The target is a nucleoplasmin-like domain-containing protein from Mesangiospermae.

Target sequence, possibly a single domain of the protein: MALPMEFWGVEVKAGQPLKVVPGEAKILHLSQASLGESKNSKSSDSVPLFVNFDGQKLVLGTLSPDKFPQLAFDLVFEKEFELSHNWKHGSVFFCGYMTVVQEGYPFAQIYILMEFIHQLDILCAWT

Starting nanobody, numbered sequentially rather than by an antibody scheme: QVQLQESGGGLVQPGGSLRLSCAASGFAFILYIMSWVRQAPGEGREWVSSILNGGSITYYADSVKGRFTIARDNVKNTLYLLMDSLKSDDTAVYYCARVSLARGEFDSWGQGTQVTVSS

The two are predicted to dock like this:
Amino acid sequence: MALPMEFWGVEVKAGQPLKVVPGEAKILHLSQASLGESKNSKSSDSVPLFVNFDGQKLVLGTLSPDKFPQLAFDLVFEKEFELSHNWKHGSVFFCGYMTVVQEGYPFAQIYILMEFIHQLDILCAWT
Amino acid sequence: QVQLQESGGGLVQPGGSLRLSCAASGFAFILYIMSWVRQAPGEGREWVSSILNGGSITYYADSVKGRFTIARDNVKNTLYLLMDSLKSDDTAVYYCARVSLARGEFDSWGQGTQVTVSS
Repeated sequence: MALPMEFWGVEVKAGQPLKVVPGEAKILHLSQASLGESKNSKSSDSVPLFVNFDGQKLVLGTLSPDKFPQLAFDLVFEKEFELSHNWKHGSVFFCGYMTVVQEGYPFAQIYILMEFIHQLDILCAWT
Repeated sequence: QVQLQESGGGLVQPGGSLRLSCAASGFAFILYIMSWVRQAPGEGREWVSSILNGGSITYYADSVKGRFTIARDNVKNTLYLLMDSLKSDDTAVYYCARVSLARGEFDSWGQGTQVTVSS
């Protein structure tokens, strides 16, 4: 029996870090980031994406309007984290899935996520 | 490139304790689920324990639950396994392993550290 999975998605505006809290006994899979629409962006723009997690700030990847308008991730968070970017011409949309913590070992949780990841392109393309 | 180096193994008597360490480098340690896996002589590899990125959610095999504690230090990029109440059945090479969610398996591990429990 497949576990309940909830779609999760947020808009992050330039210079406005967004705190994400998965919630009690929940795990969030961060699956994709995409540039939002903009009329003034250049194809040469470089949009680094940042996460702040457990006191560390990391670069998740870099988007660009012409070559890499979206990026896929395979990251799991069980605690709060913070997303940010500095793209002046629009927002960055992050999406993924949320599910409850599974008893046993992590491969049961991973197995369910992998089945869903194979269908991710259809579900995270709403932007 | 990913490097995992285990240490802290040795010879102990039944009922004894050991602390294993795994130094990680070459990747963003804090973004990965980490695990301990062991292999006894003549047997396949057996999953022992796992810990999520932030260290707040842990999983244990039934054979070690209540005796072993997994922990991580995300500042030092180090994974730990605290082993108490050791039994002869715990004799094995212990490997630090990185989980790949996309592959549903371990994608990297070190050379291991030997733990021997004998009277």

All structures and effects on binding described here are computed predictions, not measurements.

## Design 1: CDR1 and CDR3

What happens when the starting nanobody takes L31→N/R103→D? The predicted effect is strongly negative, and the binder can no longer be placed reliably on the target. Its L31, in CDR1, normally rests against the target's hydrophobic L58, L75 and F77, while R103, in CDR3, only grazes target M114. A polar amide in that greasy patch is the likelier problem, though the two mutations are not separated.

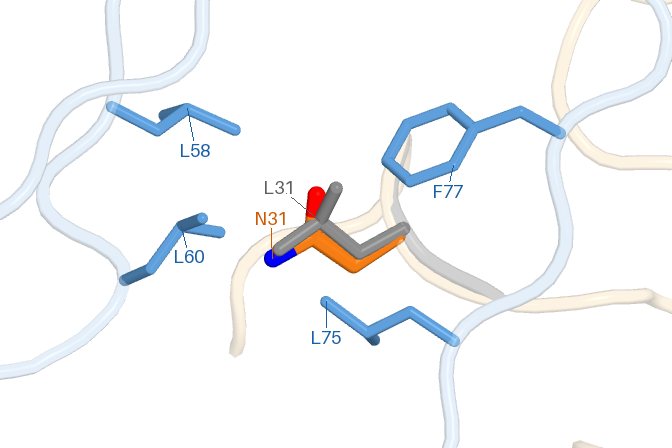
L31→N laid onto the earlier pose near target L58, L60, L75 and F77, with the old side chain gray, the new one orange and target residues blue. These views use one predicted model apiece and draw its polar contacts as dashes; the text counts only contacts that most of the models share.

## Design 2: Arginine at 55

How does CDR2 respond to a long, charged side chain, G55→R? The predicted effect is neutral. The backbone keeps its hydrogen bond to target E78, and the arginine forms a salt bridge with target D54 but also approaches the positive target K79. Attraction and repulsion may cancel. Despite added contacts from neighboring binder residues, the starting nanobody remains the running best.

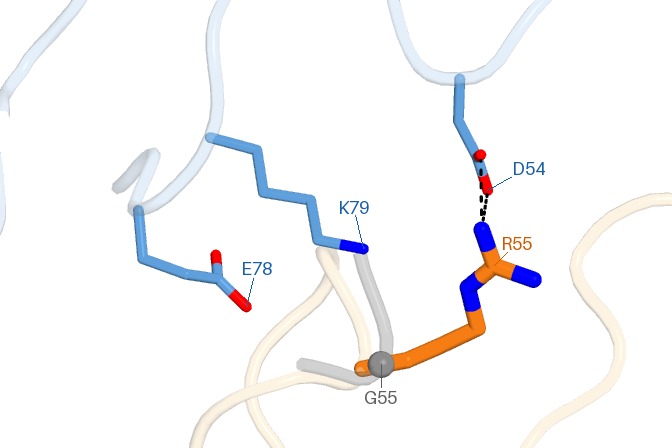
G55→R beside target D54, E78 and K79.

## Design 3: Isoleucine at 55

What about a hydrophobic residue in the same place, G55→I? Here the predicted effect is negative. The backbone bond to target E78 survives, but the side chain finds no partner. Elsewhere, binder V99 gains contact with target F107, while binder W47 loses target P106 and binder N74 loses its hydrogen bond to target D54. Isoleucine branches close to the backbone and may shift the binder in a way that flexible arginine does not.

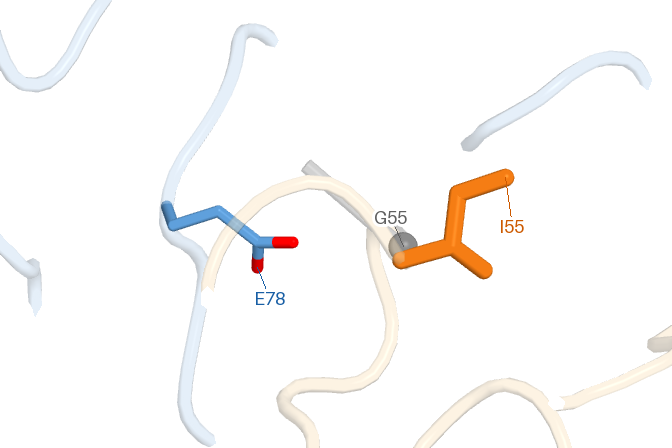
G55→I next to target E78.

## Design 4: Tyrosine at 53

What does an aromatic ring do in CDR2, with N53→Y? It has a strongly negative predicted effect, leaving no dependable model of the complex. The original asparagine lies against target F53 and hydrogen-bonds to the backbone of target V76. Tyrosine is probably too bulky for so close an approach.

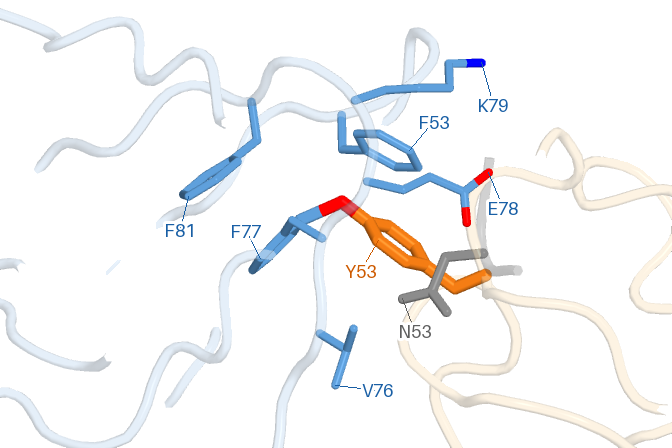
N53→Y among target F53, V76, F77 and E78.

## Design 5: Two larger CDR2 residues

How does the binder fare with L52→Y/G54→R? The predicted effect is large and negative, and its placement becomes uncertain. In the running best, L52 touches target I27 and E78, and the backbone of G54 hydrogen-bonds to that same glutamate. Either larger residue could disturb this fit, so neither can be singled out.

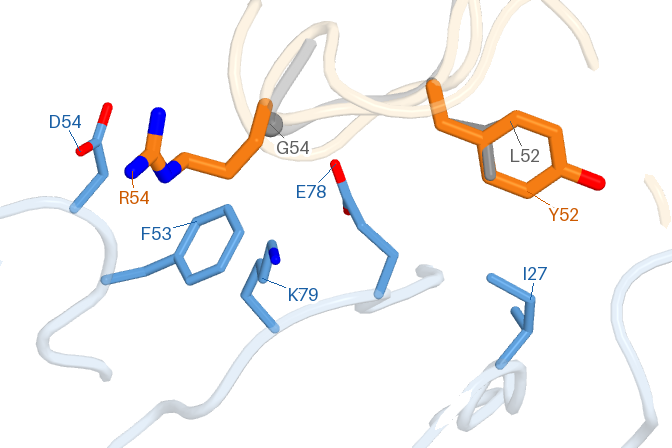
L52→Y/G54→R with target I27, F53, D54, E78 and K79.

## Design 6: Positions 30 and 52

What follows from exchanging two aliphatic residues, I30→Y/L52→K? A strongly negative effect is predicted, with no trustworthy bound arrangement. Binder I30, in CDR1, had nestled among target F53, D54, Q56 and L58, where tyrosine may be crowded. Lysine at 52 would also bring a charge close to the target's nonpolar I27.

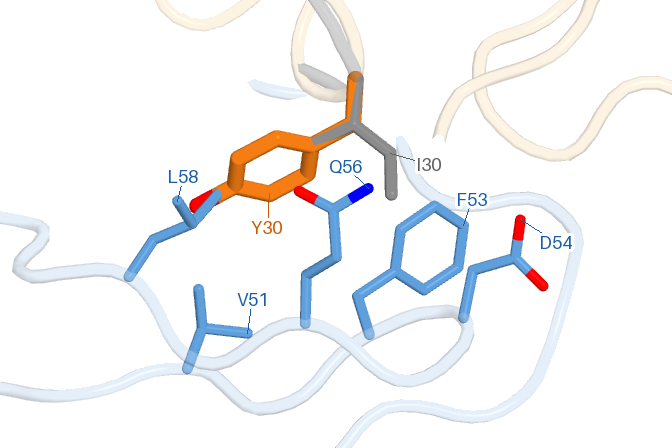
I30→Y laid onto the earlier pose near target V51, F53, D54, Q56 and L58.

## Design 7: Positions 50 and 102

Does extra hydrophobic surface from S50→M/A102→V make a difference? The predicted effect is neutral, and neither mutation is kept. In CDR2, methionine extends serine's contact with target P106 to F107 and I110 on the same helix. In CDR3, valine touches target D74 and bonds to it through the backbone, just as alanine does. The contacts do not explain why the wider reach brings no gain.

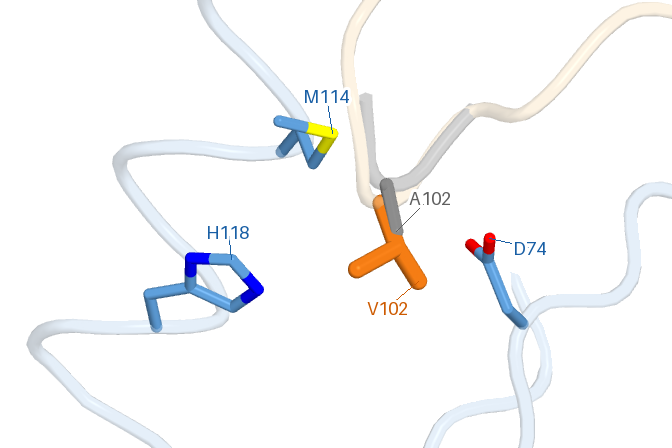
A102→V with target D74, M114 and H118.

## Design 8: Aspartate at 31

What if CDR1 alone changes, with L31→D? The predicted effect is strongly negative, and the binder has no well-defined position on the target. Burying a carboxylate against target L58, L75 and F77 would strip it of water without offering a partner. This single mutation supports the idea that the patch needs a hydrophobic residue.

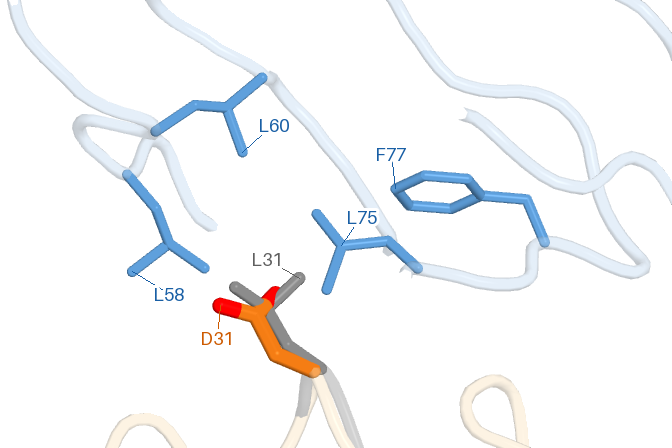
L31→D laid onto the earlier pose beside target L58, L60, L75 and F77.

## Design 9: Phenylalanine at 105

What comes of trading a CDR3 acid for a ring, E105→F? The predicted effect is negligible. The glutamate only brushes target F107, and the phenylalanine makes no consistent contact with the target. Having an aromatic residue nearby does not ensure that two rings will stack.

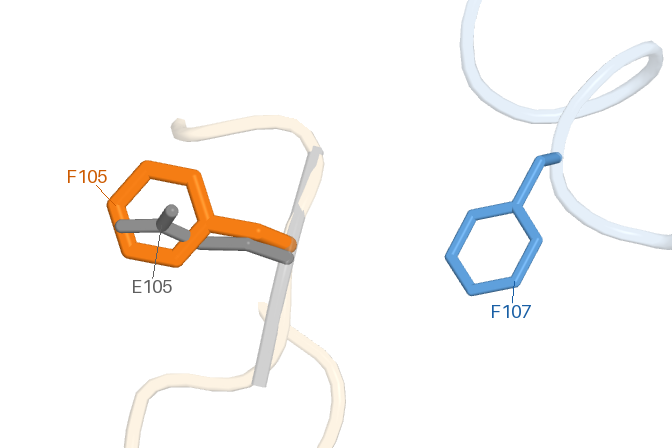
E105→F near target F107.

## Design 10: Positions 31 and 50

How does L31→V/S50→R compare with the running best? Its predicted effect is strongly negative, and the complex cannot be modelled with confidence. Valine is hydrophobic but may be too short to fill leucine's place against target L58, L75 and F77. Arginine, meanwhile, brings bulk and charge where serine met target P106. Either or both could be responsible.

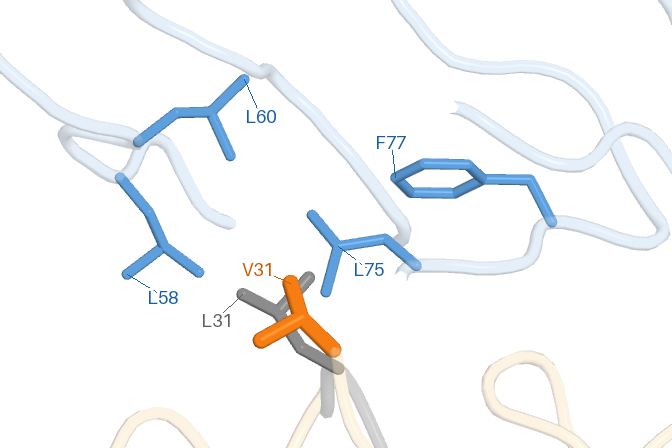
L31→V facing target L58, L60, L75 and F77.

## Design 11: Neighbors in CDR3

What does R103→Y/G104→R do beside the target's helix? The predicted effect comes out neutral, so the starting nanobody is still the running best. Both original residues make only glancing contacts. The new R104 lies against target Y111 and M114, but Y103 finds no steady partner and binder L31 loses contact with target L75, perhaps offsetting the gain.

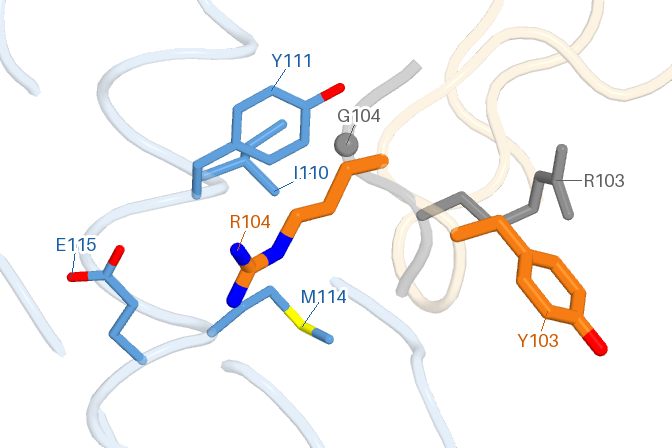
R103→Y/G104→R with target I110, Y111, M114 and E115.

## Design 12: Proline at 53

How does CDR2 respond to N53→P? The predicted effect is positive, and this design becomes the running best. Proline keeps the contact with target F53 while giving up asparagine's hydrogen bond to the backbone of target V76, so contacts alone do not explain the gain. Its compact ring may fit where tyrosine could not and hold the loop in a suitable shape.

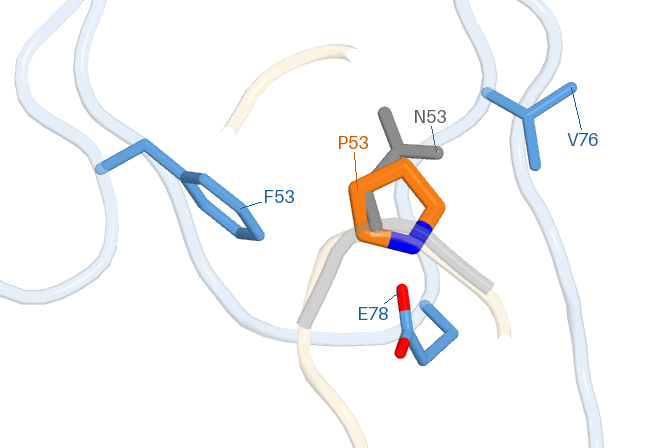
N53→P beside target F53, V76 and E78.

## Design 13: Positions 59 and 101

With that proline in place, what does Y59→H/L101→W do? The predicted effect is strongly positive, and both mutations join the running best. In CDR3, leucine touched target D74, V76 and I110. Tryptophan lies against target I27, H29, V76 and L113, hydrogen-bonds to target Y97, and bonds through its backbone to target D74. A broad ring with a polar NH seems well suited to this partly polar pocket.

In CDR2, histidine exchanges tyrosine's contacts with target P106 and Q109 for a hydrogen bond to the backbone of target Q102 and contact with target E103. Binder S56 and S100 also gain hydrogen bonds to target E78 and D74, respectively. Each mutation's share of the benefit is unknown.

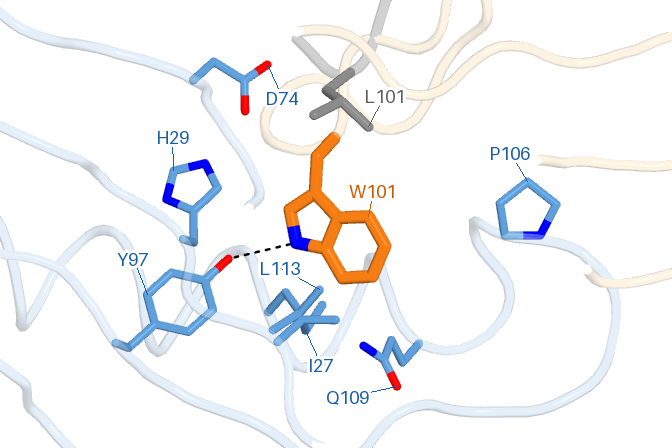
L101→W among target I27, H29, D74, Y97 and L113.

## Design 14: Positions 53 and 101

What if branched aliphatic residues take over, with P53→L/W101→I? The predicted effect is strongly negative, so proline and tryptophan stay. Leucine touches more of the target than proline does, adding V76, F77 and a backbone bond to E78. Isoleucine, however, loses target I27 and the hydrogen bond to target Y97, and binder W47, H59 and V99 each lose a contact. A less well filled pocket, a looser CDR2 or both may outweigh the additions.

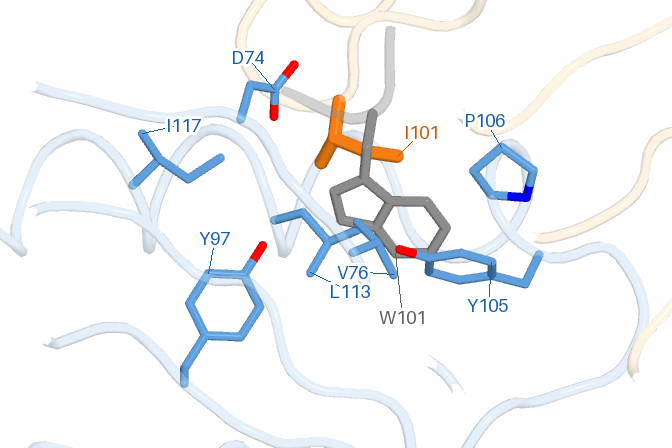
W101→I with target D74, V76, Y97 and L113.

## Design 15: Positions 52 and 104

What results from two modest increases in size, L52→F/G104→A? The predicted effect is positive, making this the new running best. Leucine at this stage touches only target E78, whereas phenylalanine also reaches target I27, V76 and V101. Alanine settles against target F107, I110 and Y111, on a helix that glycine merely skimmed. Binder S56 and H59 each lose a hydrogen bond, but the pair's added nonpolar contact appears to more than compensate.

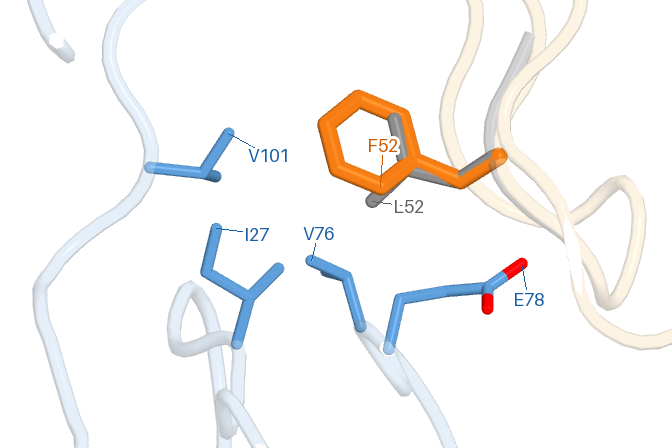
L52→F against target I27, V76, E78 and V101.

## Design 16: Tyrosine at 57

Does another ring in CDR2, I57→Y, change matters? The predicted effect is neutral, and isoleucine stays. Tyrosine preserves the contacts with target E78 and V101, adds target A25 and I27, and hydrogen-bonds to the backbone of that alanine. Why these extra contacts bring no advantage is unclear.

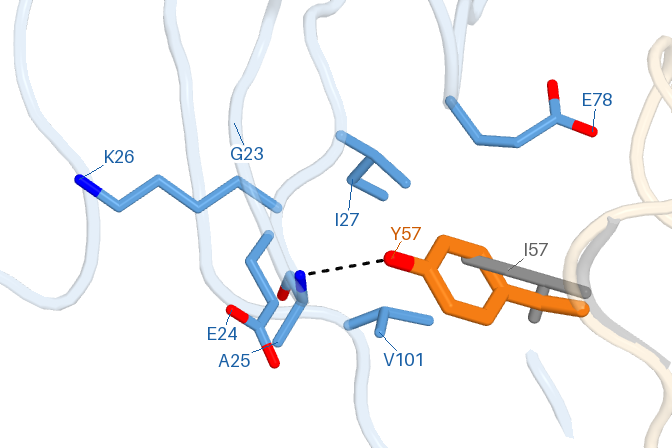
I57→Y near target A25, I27, E78 and V101.

## Design 17: Arginine at 105

What does reversing a charge in CDR3 do, with E105→R? Essentially no effect is predicted. Like glutamate, arginine only grazes target F107, which suggests that the target hardly senses the charge here.

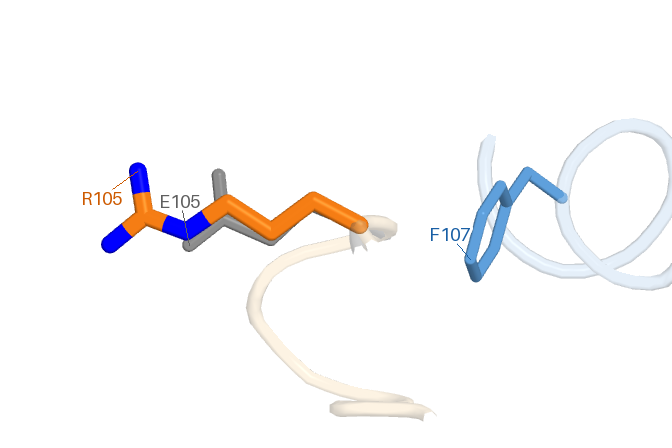
E105→R near target F107.

## Design 18: Methionine at 105

And what about an uncharged, flexible side chain, E105→M? The predicted effect is again neutral, and the running best stands. Methionine scarcely reaches target F107, while binder S56 trades packing for a hydrogen bond with target E78. Position 105 seems too peripheral for its chemistry to matter.

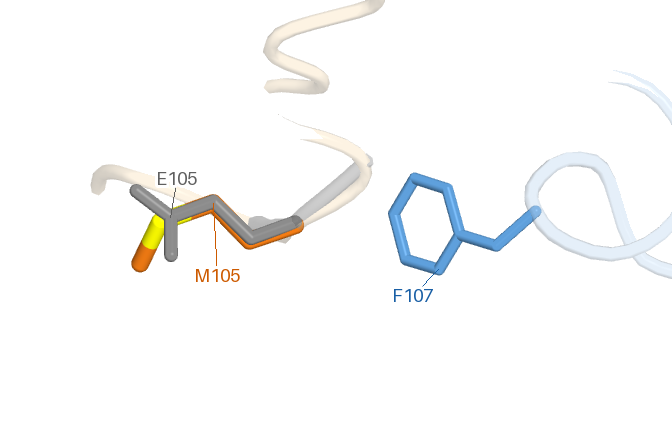
E105→M near target F107.

## What the predictions favor

The best design overall is design 15, which carries L52→F/N53→P/Y59→H/L101→W/G104→A. Relative to the start, the predicted effect is strongly positive, and the interface is modelled with confidence.

Its sequence is: QVQLQESGGGLVQPGGSLRLSCAASGFAFILYIMSWVRQAPGEGREWVSSIFPGGSITHYADSVKGRFTIARDNVKNTLYLLMDSLKSDDTAVYYCARVSWARAEFDSWGQGTQVTVSS

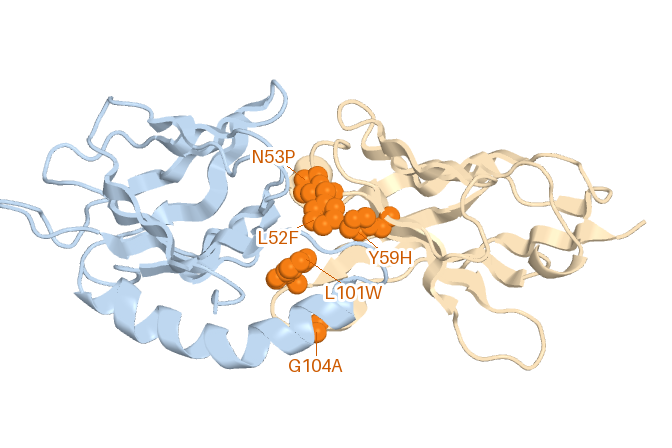
The final complex, with the target pale blue, the binder pale orange and side chains that differ from the start as orange spheres.

The predictions favor a binder that covers hydrophobic patches on the target's strands and helix. In CDR1, that means aliphatic I30 and L31 against target F53, L58, L75 and F77. In CDR2, it means nonpolar, aromatic F52 over target I27, V76 and V101, followed by compact P53. In CDR3, it means broad W101 in the pocket by target H29 and Y97, and small A104 against the helix, which binder W47, V99 and F106 also touch. Of the retained mutations, only proline is shown to help alone; W101 arrives with H59, and F52 with A104.

The favored design also keeps hydrogen bonds from the backbone of binder residues 54 to 56 to target E78, and from binder residues 100 to 102 to target D74. The predictions argue against aspartate at binder position 31, tyrosine at 53 and isoleucine at 55, and, less certainly because they come in pairs, against positive charges at 50, 52 and 54 or a smaller residue at 101. They offer little reward for varying position 105 or for simply adding contacts at 50 and 57.